Exploring an antibody interface with a JAB domain-containing protein

The target was a JAB domain-containing protein from Actinomycetota: MVVIPAEVRAQLVAHSEREAPNEACGLVLFREDRAQRYEPGRNAASSPYRFELEFDDPEIWFAEDDGYELAVFHSHVSAPARPSRTDVENIGLWEGKPYLVYSIHRDDLAAFRIEDGRIEELPVTR

The starting antibody Fv, with each chain numbered sequentially, was: VH: QVQLQESGPGLVAPSQSLSITCTVSGFSLTSFGVNWVRQPPGKGLEWLGMILTAGTTRYNSALKSRLSISKDNSKSQVFLKMNSLHTDDTARYYCARANKPIIRYWGQGTTVTVSS VL: DIVLTQSPASLSASVGETVTITCRASGNINNRLAWYQQKQGKSPQLLVYYASFLLDGVPSRFSGSGSGTQYSLKINSLQPDDFGSYYCQHFGSSSSTFGGGTKLEIK

Backbone model:
């Protein structure tokens, strides 16, 4: 399970709305099971159907050395808040890590763990 | 303090198998993936593969038929196995931890000589 | 698969000079490139990540630049401690590759 405070959720939503119709993406930084911060990224794919996460300041990748767990976030415009087949196929370095999806049109945020093509939903609380 | 240390056989005969153990400390294998890189004497670095936190492996496509990477999270160990050795496999073998895509922390490496 | 071509393969320079090492990718790698320094007998050490960002603690006389398929590492005011080998590395989502290396010898 993961705890997403209202202020963090608001940042995810705002970023998703700004980037639409392209997918927004970024990192949510967790301590234990609680989101501490959202770091918005840039979608290098510039696509409404997939994402390729980049940062203008990639020092964020070293936040893991400060005790953070990094969770990838991306948005869907109208699709459900659930990893697509493309997301599962392109899981890469995120396998076994928390994975967050927000659906703009459904106003729904969900969290998952993806391993060996299997999707486990993680309960989200505020 | 993040540390990685490789331990290997030193000398191995051609056609045999190589096994190297990477022992890590200062971090958990459930939180970080580990990469393997080798360097033949006097030559450049060659990426061999990696193992992710969930145990998924990725390999250098030119070598993948001979490589196997595994780990034991409770022992803080990552294992590299390479089959059907040739003398060209003589190299210093490194394990390294990445901060997601960026390799940052390296072991000291262990030299493996493949010779009759 | 991405192939990285480093040049020059070796170079000699004096203390105080400025040197530039280049790395050319076989396809667009979108700044997913790192630079490493390796002193003889030692493990590689990360200098630059994402083409242009210095790892904390790396002297500011090092700088990385480039985009697309062409990348460079520049060392201003070369110091005796800078000799060794330098490698570029492309890091993809599920694989990685290194350039062939550049040996920097200091007179």

All structures and changes in binding described here were predicted by computation, and none was confirmed by measurement.

The first variant was light-chain R32W. This CDR-L1 arginine formed salt bridges with the target's E52 and E54 and a hydrogen bond to the backbone of L53. Compared with the starting design, the variant showed a predicted loss of affinity and was dropped. It could not be placed reliably on the target, so its contacts were unknown. Tryptophan has no charge to offer glutamates, which probably made it a poor substitute beside this acidic patch.

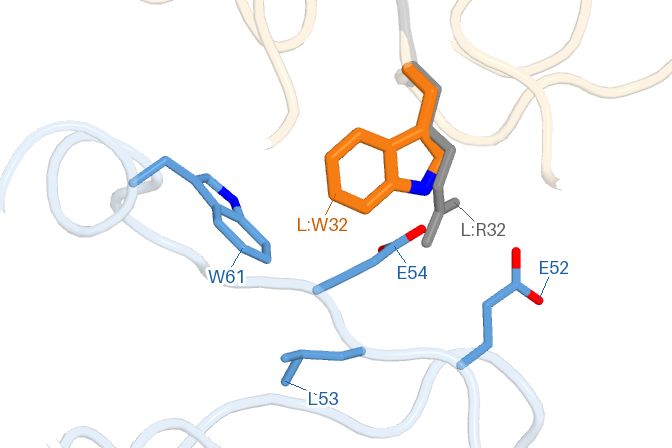
Light-chain R32W overlaid on the earlier pose near target E52, L53, E54 and W61, with the old side chain gray, the new one orange and target residues blue. These views use one predicted model apiece and draw its polar contacts as dashes; the text counts only contacts that most of the models share.

Heavy-chain K100W changed a CDR-H3 lysine that lay against the target's W61, L93, W94 and K97. The lysine paired with E64, but also brought its positive charge close to that of K97. Swapping in tryptophan was predicted to leave a weaker binder, and the starting design was kept. No dependable binding arrangement emerged. The large double ring may have been too bulky for a spot with so many neighbors.

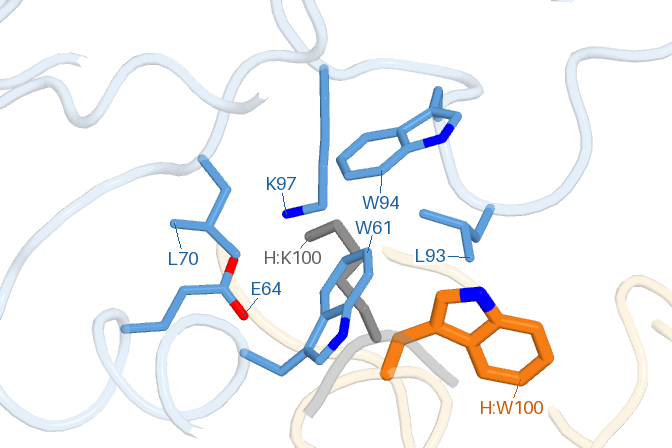
Heavy-chain K100W with target W61, E64, L93, W94 and K97.

Next came heavy-chain I102F, also in CDR-H3, where isoleucine rested on the target's W61 and F62. Predicted binding was worse than that of the starting design, so isoleucine stayed. The modelled complex was too uncertain to interpret. An aromatic ring can suit aromatic neighbors, but phenylalanine is longer and flatter than isoleucine and perhaps did not fit the same space.

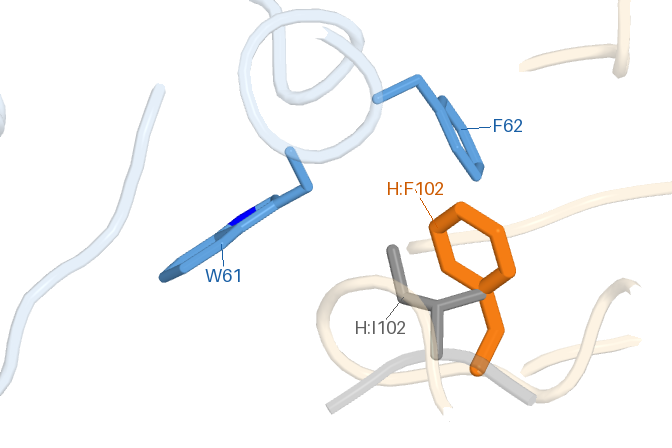
Heavy-chain I102F overlaid on the earlier pose beside target W61 and F62.

Heavy-chain Y105H replaced a tyrosine at the end of CDR-H3 that leaned on the target's D65 and hydrogen-bonded to it. According to the prediction, the antibody became no better or worse at holding the target, and the replacement was not carried forward. The shorter histidine only grazed D65. Elsewhere, heavy-chain K100 gained packing and a backbone hydrogen bond with E64, while heavy-chain S31 and T53 lost hydrogen bonds to the target. Either the tyrosine contributed little or these shifts balanced out.

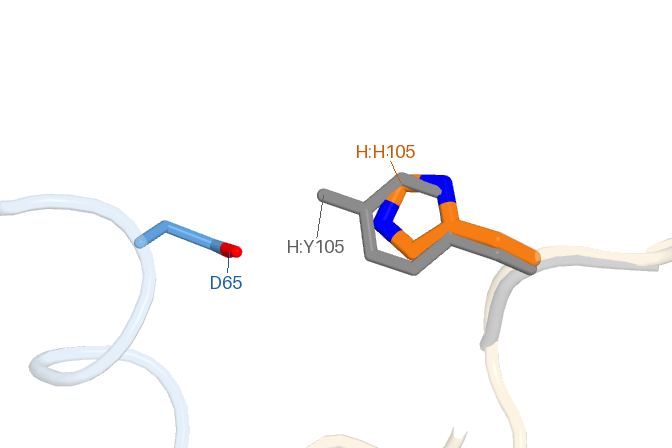
Heavy-chain Y105H with target D65.

The CDR-H3 arginine replaced in heavy-chain R104G lay against the target's F62 and formed a salt bridge with D65. The computed binding outlook was negative, and arginine was retained. The prediction did not settle on a trustworthy complex. Glycine removes both the charge and the packing surface and also loosens the backbone, so any of these could have been responsible.

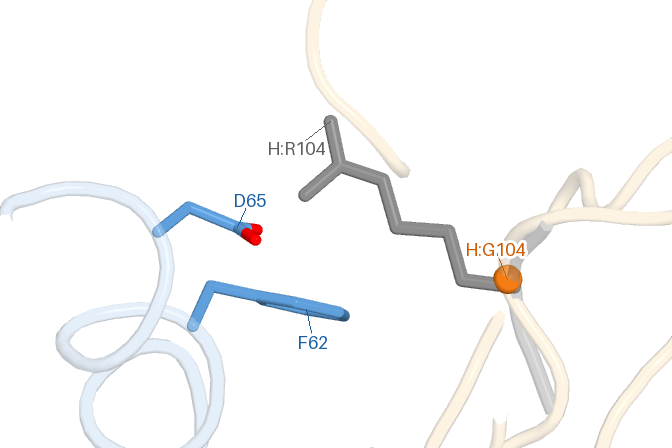
Heavy-chain R104G overlaid on the earlier pose near target F62 and D65.

Heavy-chain N99Y altered another CDR-H3 residue facing the same pair, an asparagine that touched the target's F62 and hydrogen-bonded to D65. Predicted engagement of the target waned, leaving the starting design in place. Here too, the antibody's position on the target was uncertain. A small amide can supply a hydrogen bond in tight quarters, where a tyrosine ring probably lacked room.

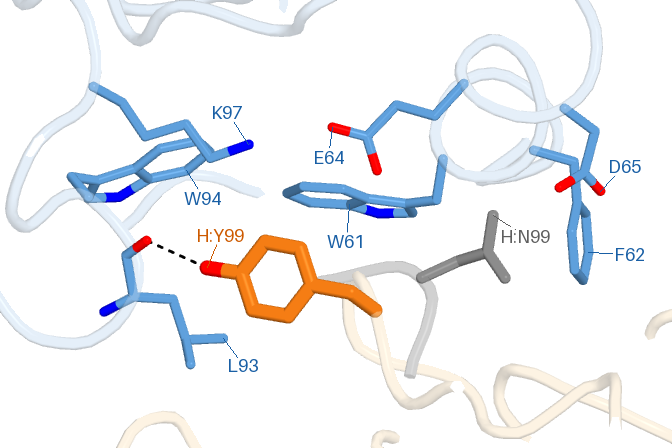
Heavy-chain N99Y among target residues including W61, F62, E64 and D65.

In CDR-H2, heavy-chain T56N replaced a threonine that packed against the target's E95 and hydrogen-bonded to it. The variant showed a predicted gain in affinity over the starting design and became the best design so far. Asparagine kept both interactions, while heavy-chain T53 lost its hydrogen bond to the E95 backbone and heavy-chain A54 lost touch with E95 and E115. The amide's longer reach may have suited this acidic loop, although the contacts did not clearly explain the gain.

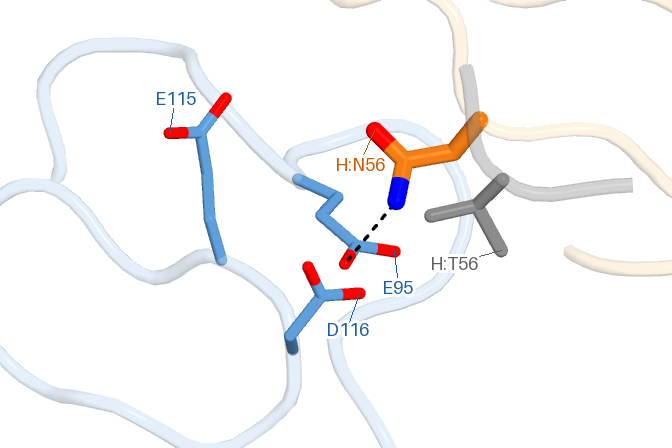
Heavy-chain T56N with target E95, E115 and D116.

With N56 in place, light-chain Y49F removed the hydroxyl from a framework tyrosine that sat against the target's P58 and F62. The replacement was expected to leave a weaker binder than the best design so far, and it was set aside. No reliable docked structure was obtained. Since phenylalanine keeps the ring, the hydroxyl seemed to matter, but the tyrosine's contacts did not reveal why.

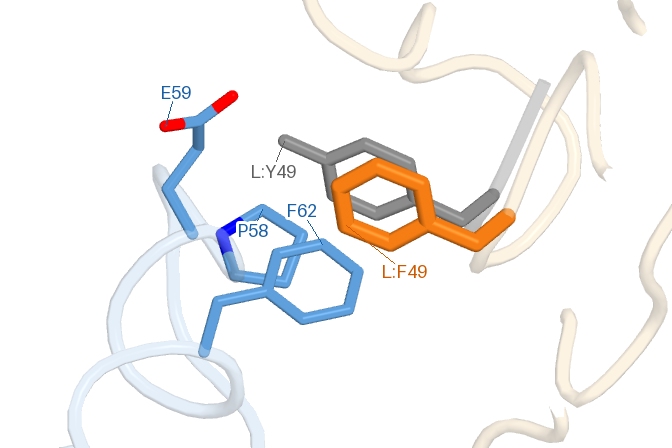
Light-chain Y49F with target P58, E59 and F62.

Heavy-chain G33H added a side chain at a CDR-H1 position that had no consistent contact with the target. Predicted binding was better than that of the best design so far, and H33 was carried forward. The histidine packed against the target's L93 and hydrogen-bonded to its backbone. Light-chain Y50 also regained a hydrogen bond to W61, while light-chain F53 lost contact with D57. Histidine probably filled unused space, offering a ring face to the leucine and a polar nitrogen to the main chain.

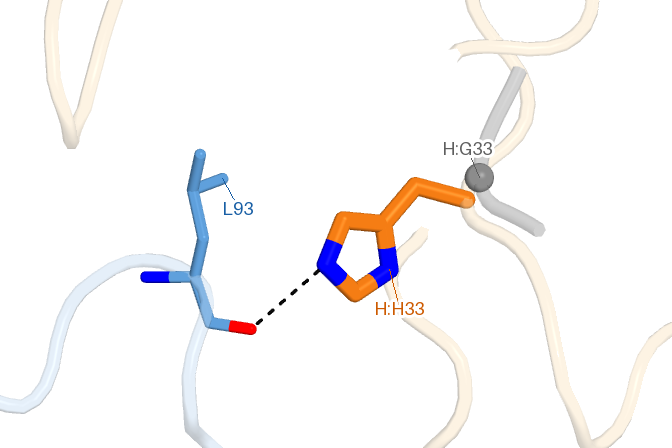
Heavy-chain G33H with target L93.

Heavy-chain K100H returned to the CDR-H3 lysine, which at this stage touched the target's L93 and W94, paired with E64 and still sat near K97. According to the prediction, histidine made the antibody better at holding the target, and this became the best design so far. The ring packed against W61, L93 and W94, and the residue's backbone hydrogen-bonded to E64. Light-chain R32 gained packing on E54, while heavy-chain N56 lost a hydrogen bond to D116. A mostly neutral histidine gave up the salt bridge, but likely relieved repulsion from K97 without the bulk of tryptophan.

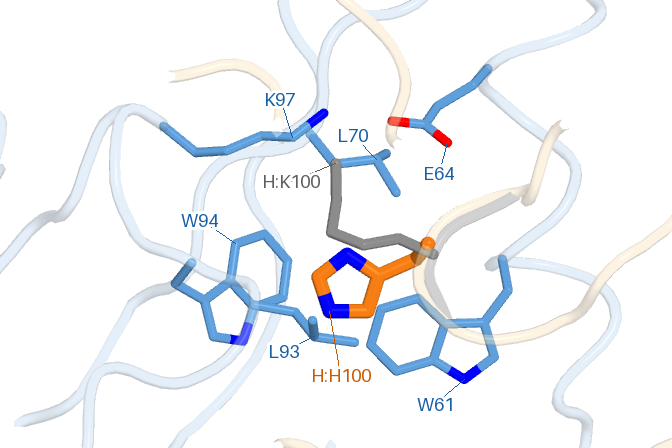
Heavy-chain K100H with target W61, E64, L93, W94 and K97.

Heavy-chain T53V changed a CDR-H2 threonine that by then only brushed the target's E95 and K97. The computed outlook was positive relative to the best design so far, and V53 was kept. Valine settled against G96 and K97, although heavy-chain S31 lost its backbone hydrogen bond to K97. Valine has nearly the shape of threonine, with a methyl in place of the hydroxyl. With that hydroxyl no longer bonded to the target, a nonpolar group was plausibly easier to bury.

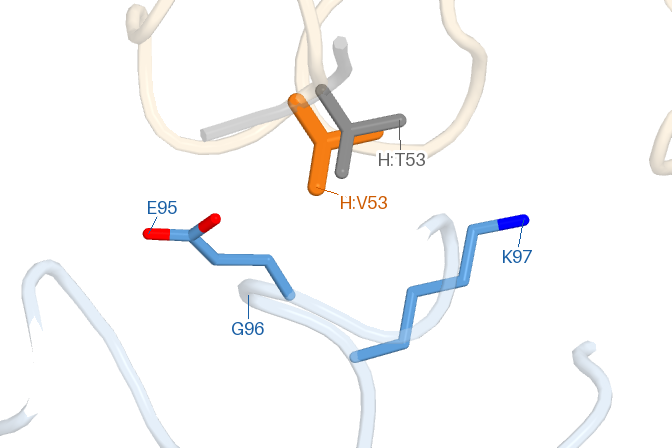
Heavy-chain T53V with target E95, G96 and K97.

Light-chain F53L replaced a CDR-L2 phenylalanine that rested on the target's P58. Predicted engagement fell sharply compared with the best design so far, so phenylalanine stayed. Leucine still touched P58, but heavy-chain R97 lost its salt bridge to D65, light-chain R32 lost its salt bridge to E54, and heavy-chain N99 came away from F62. New contacts from heavy-chain H100 to E64 and light-chain Y49 to W61 apparently did not compensate. Aromatic rings stack well on proline, and this one may have helped position the whole antibody.

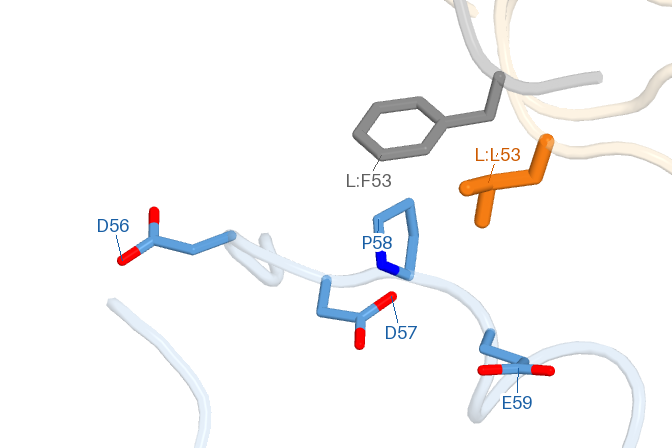
Light-chain F53L with target D56, D57, P58 and E59.

Heavy-chain H100G removed the histidine ring that lay against the target's W61, L93 and W94. The variant showed no clear change in predicted affinity, and the best design so far kept its histidine. Glycine lost that packing but made a backbone hydrogen bond to E64. Heavy-chain P101 picked up contact with W61, and heavy-chain S31 recovered its bond to K97. Taken together, the variants at heavy-chain position 100 suggested that avoiding positive charge and excess bulk mattered more than having a ring.

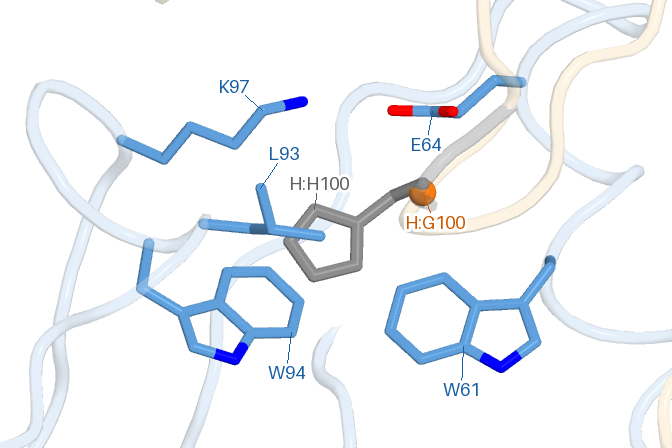
Heavy-chain H100G with target W61, E64, L93, W94 and K97.

Heavy-chain P101A changed the neighboring CDR-H3 proline, which packed against the target's L93. Swapping in alanine was predicted to give a stronger binder than the best design so far, and it was adopted. Alanine made only glancing contact with L93, so direct contacts did not explain the gain. Releasing proline's backbone constraint may have let the loop sit more comfortably.

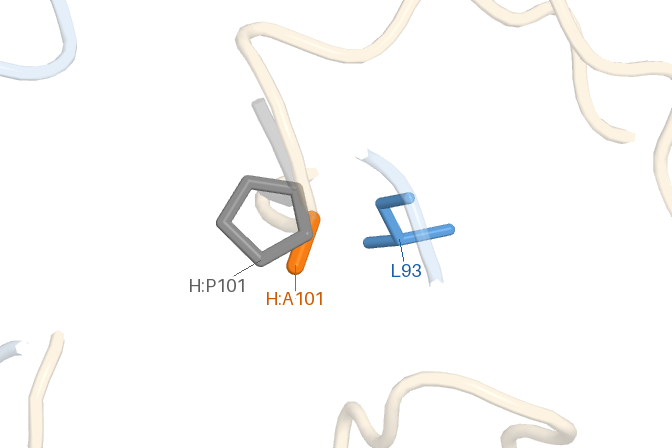
Heavy-chain P101A with target L93.

The best design overall carried heavy-chain G33H/T53V/T56N/K100H/P101A and an unchanged light chain. It was predicted to bind far better than the starting design, with a confidently modelled interface.

Its sequence was: VH: QVQLQESGPGLVAPSQSLSITCTVSGFSLTSFHVNWVRQPPGKGLEWLGMILVAGNTRYNSALKSRLSISKDNSKSQVFLKMNSLHTDDTARYYCARANHAIIRYWGQGTTVTVSS VL: DIVLTQSPASLSASVGETVTITCRASGNINNRLAWYQQKQGKSPQLLVYYASFLLDGVPSRFSGSGSGTQYSLKINSLQPDDFGSYYCQHFGSSSSTFGGGTKLEIK

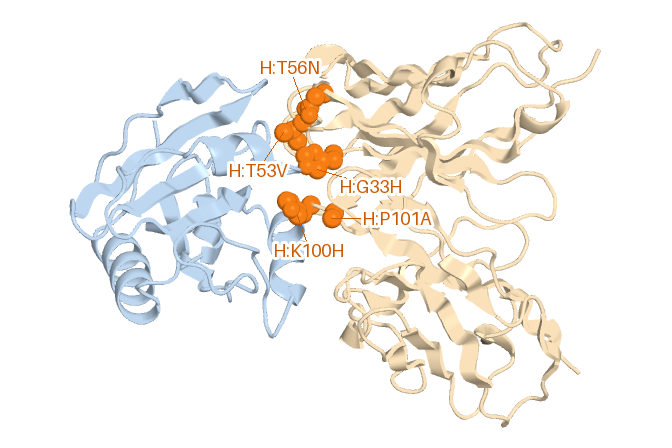
The final complex, with the target pale blue, the antibody pale orange and side chains that differ from the start shown as orange spheres.

On the target's surface from P58 to D65, the predictions favored keeping the existing fit: light-chain Y49 and F53 against P58, heavy-chain I102 and R104 against F62, and heavy-chain R97 and the small, polar N99 facing D65. They also favored keeping positively charged light-chain R32 beside E54. Heavy-chain position 105 was more forgiving, accepting histidine as well as tyrosine.

The predicted gains came around the target's loop from L93 to K97. Here the favored heavy-chain residues were a ring able to hydrogen-bond at position 33, a small nonpolar side chain at 53, an amide at 56, a modest, largely uncharged residue at 100 and alanine over proline at 101. The predictions argued against large aromatics at heavy-chain 99, 100 and 102, positive charge next to the target's K97, removing the heavy-chain R104 side chain, and giving up the hydroxyl of light-chain Y49 or, especially, the ring of light-chain F53.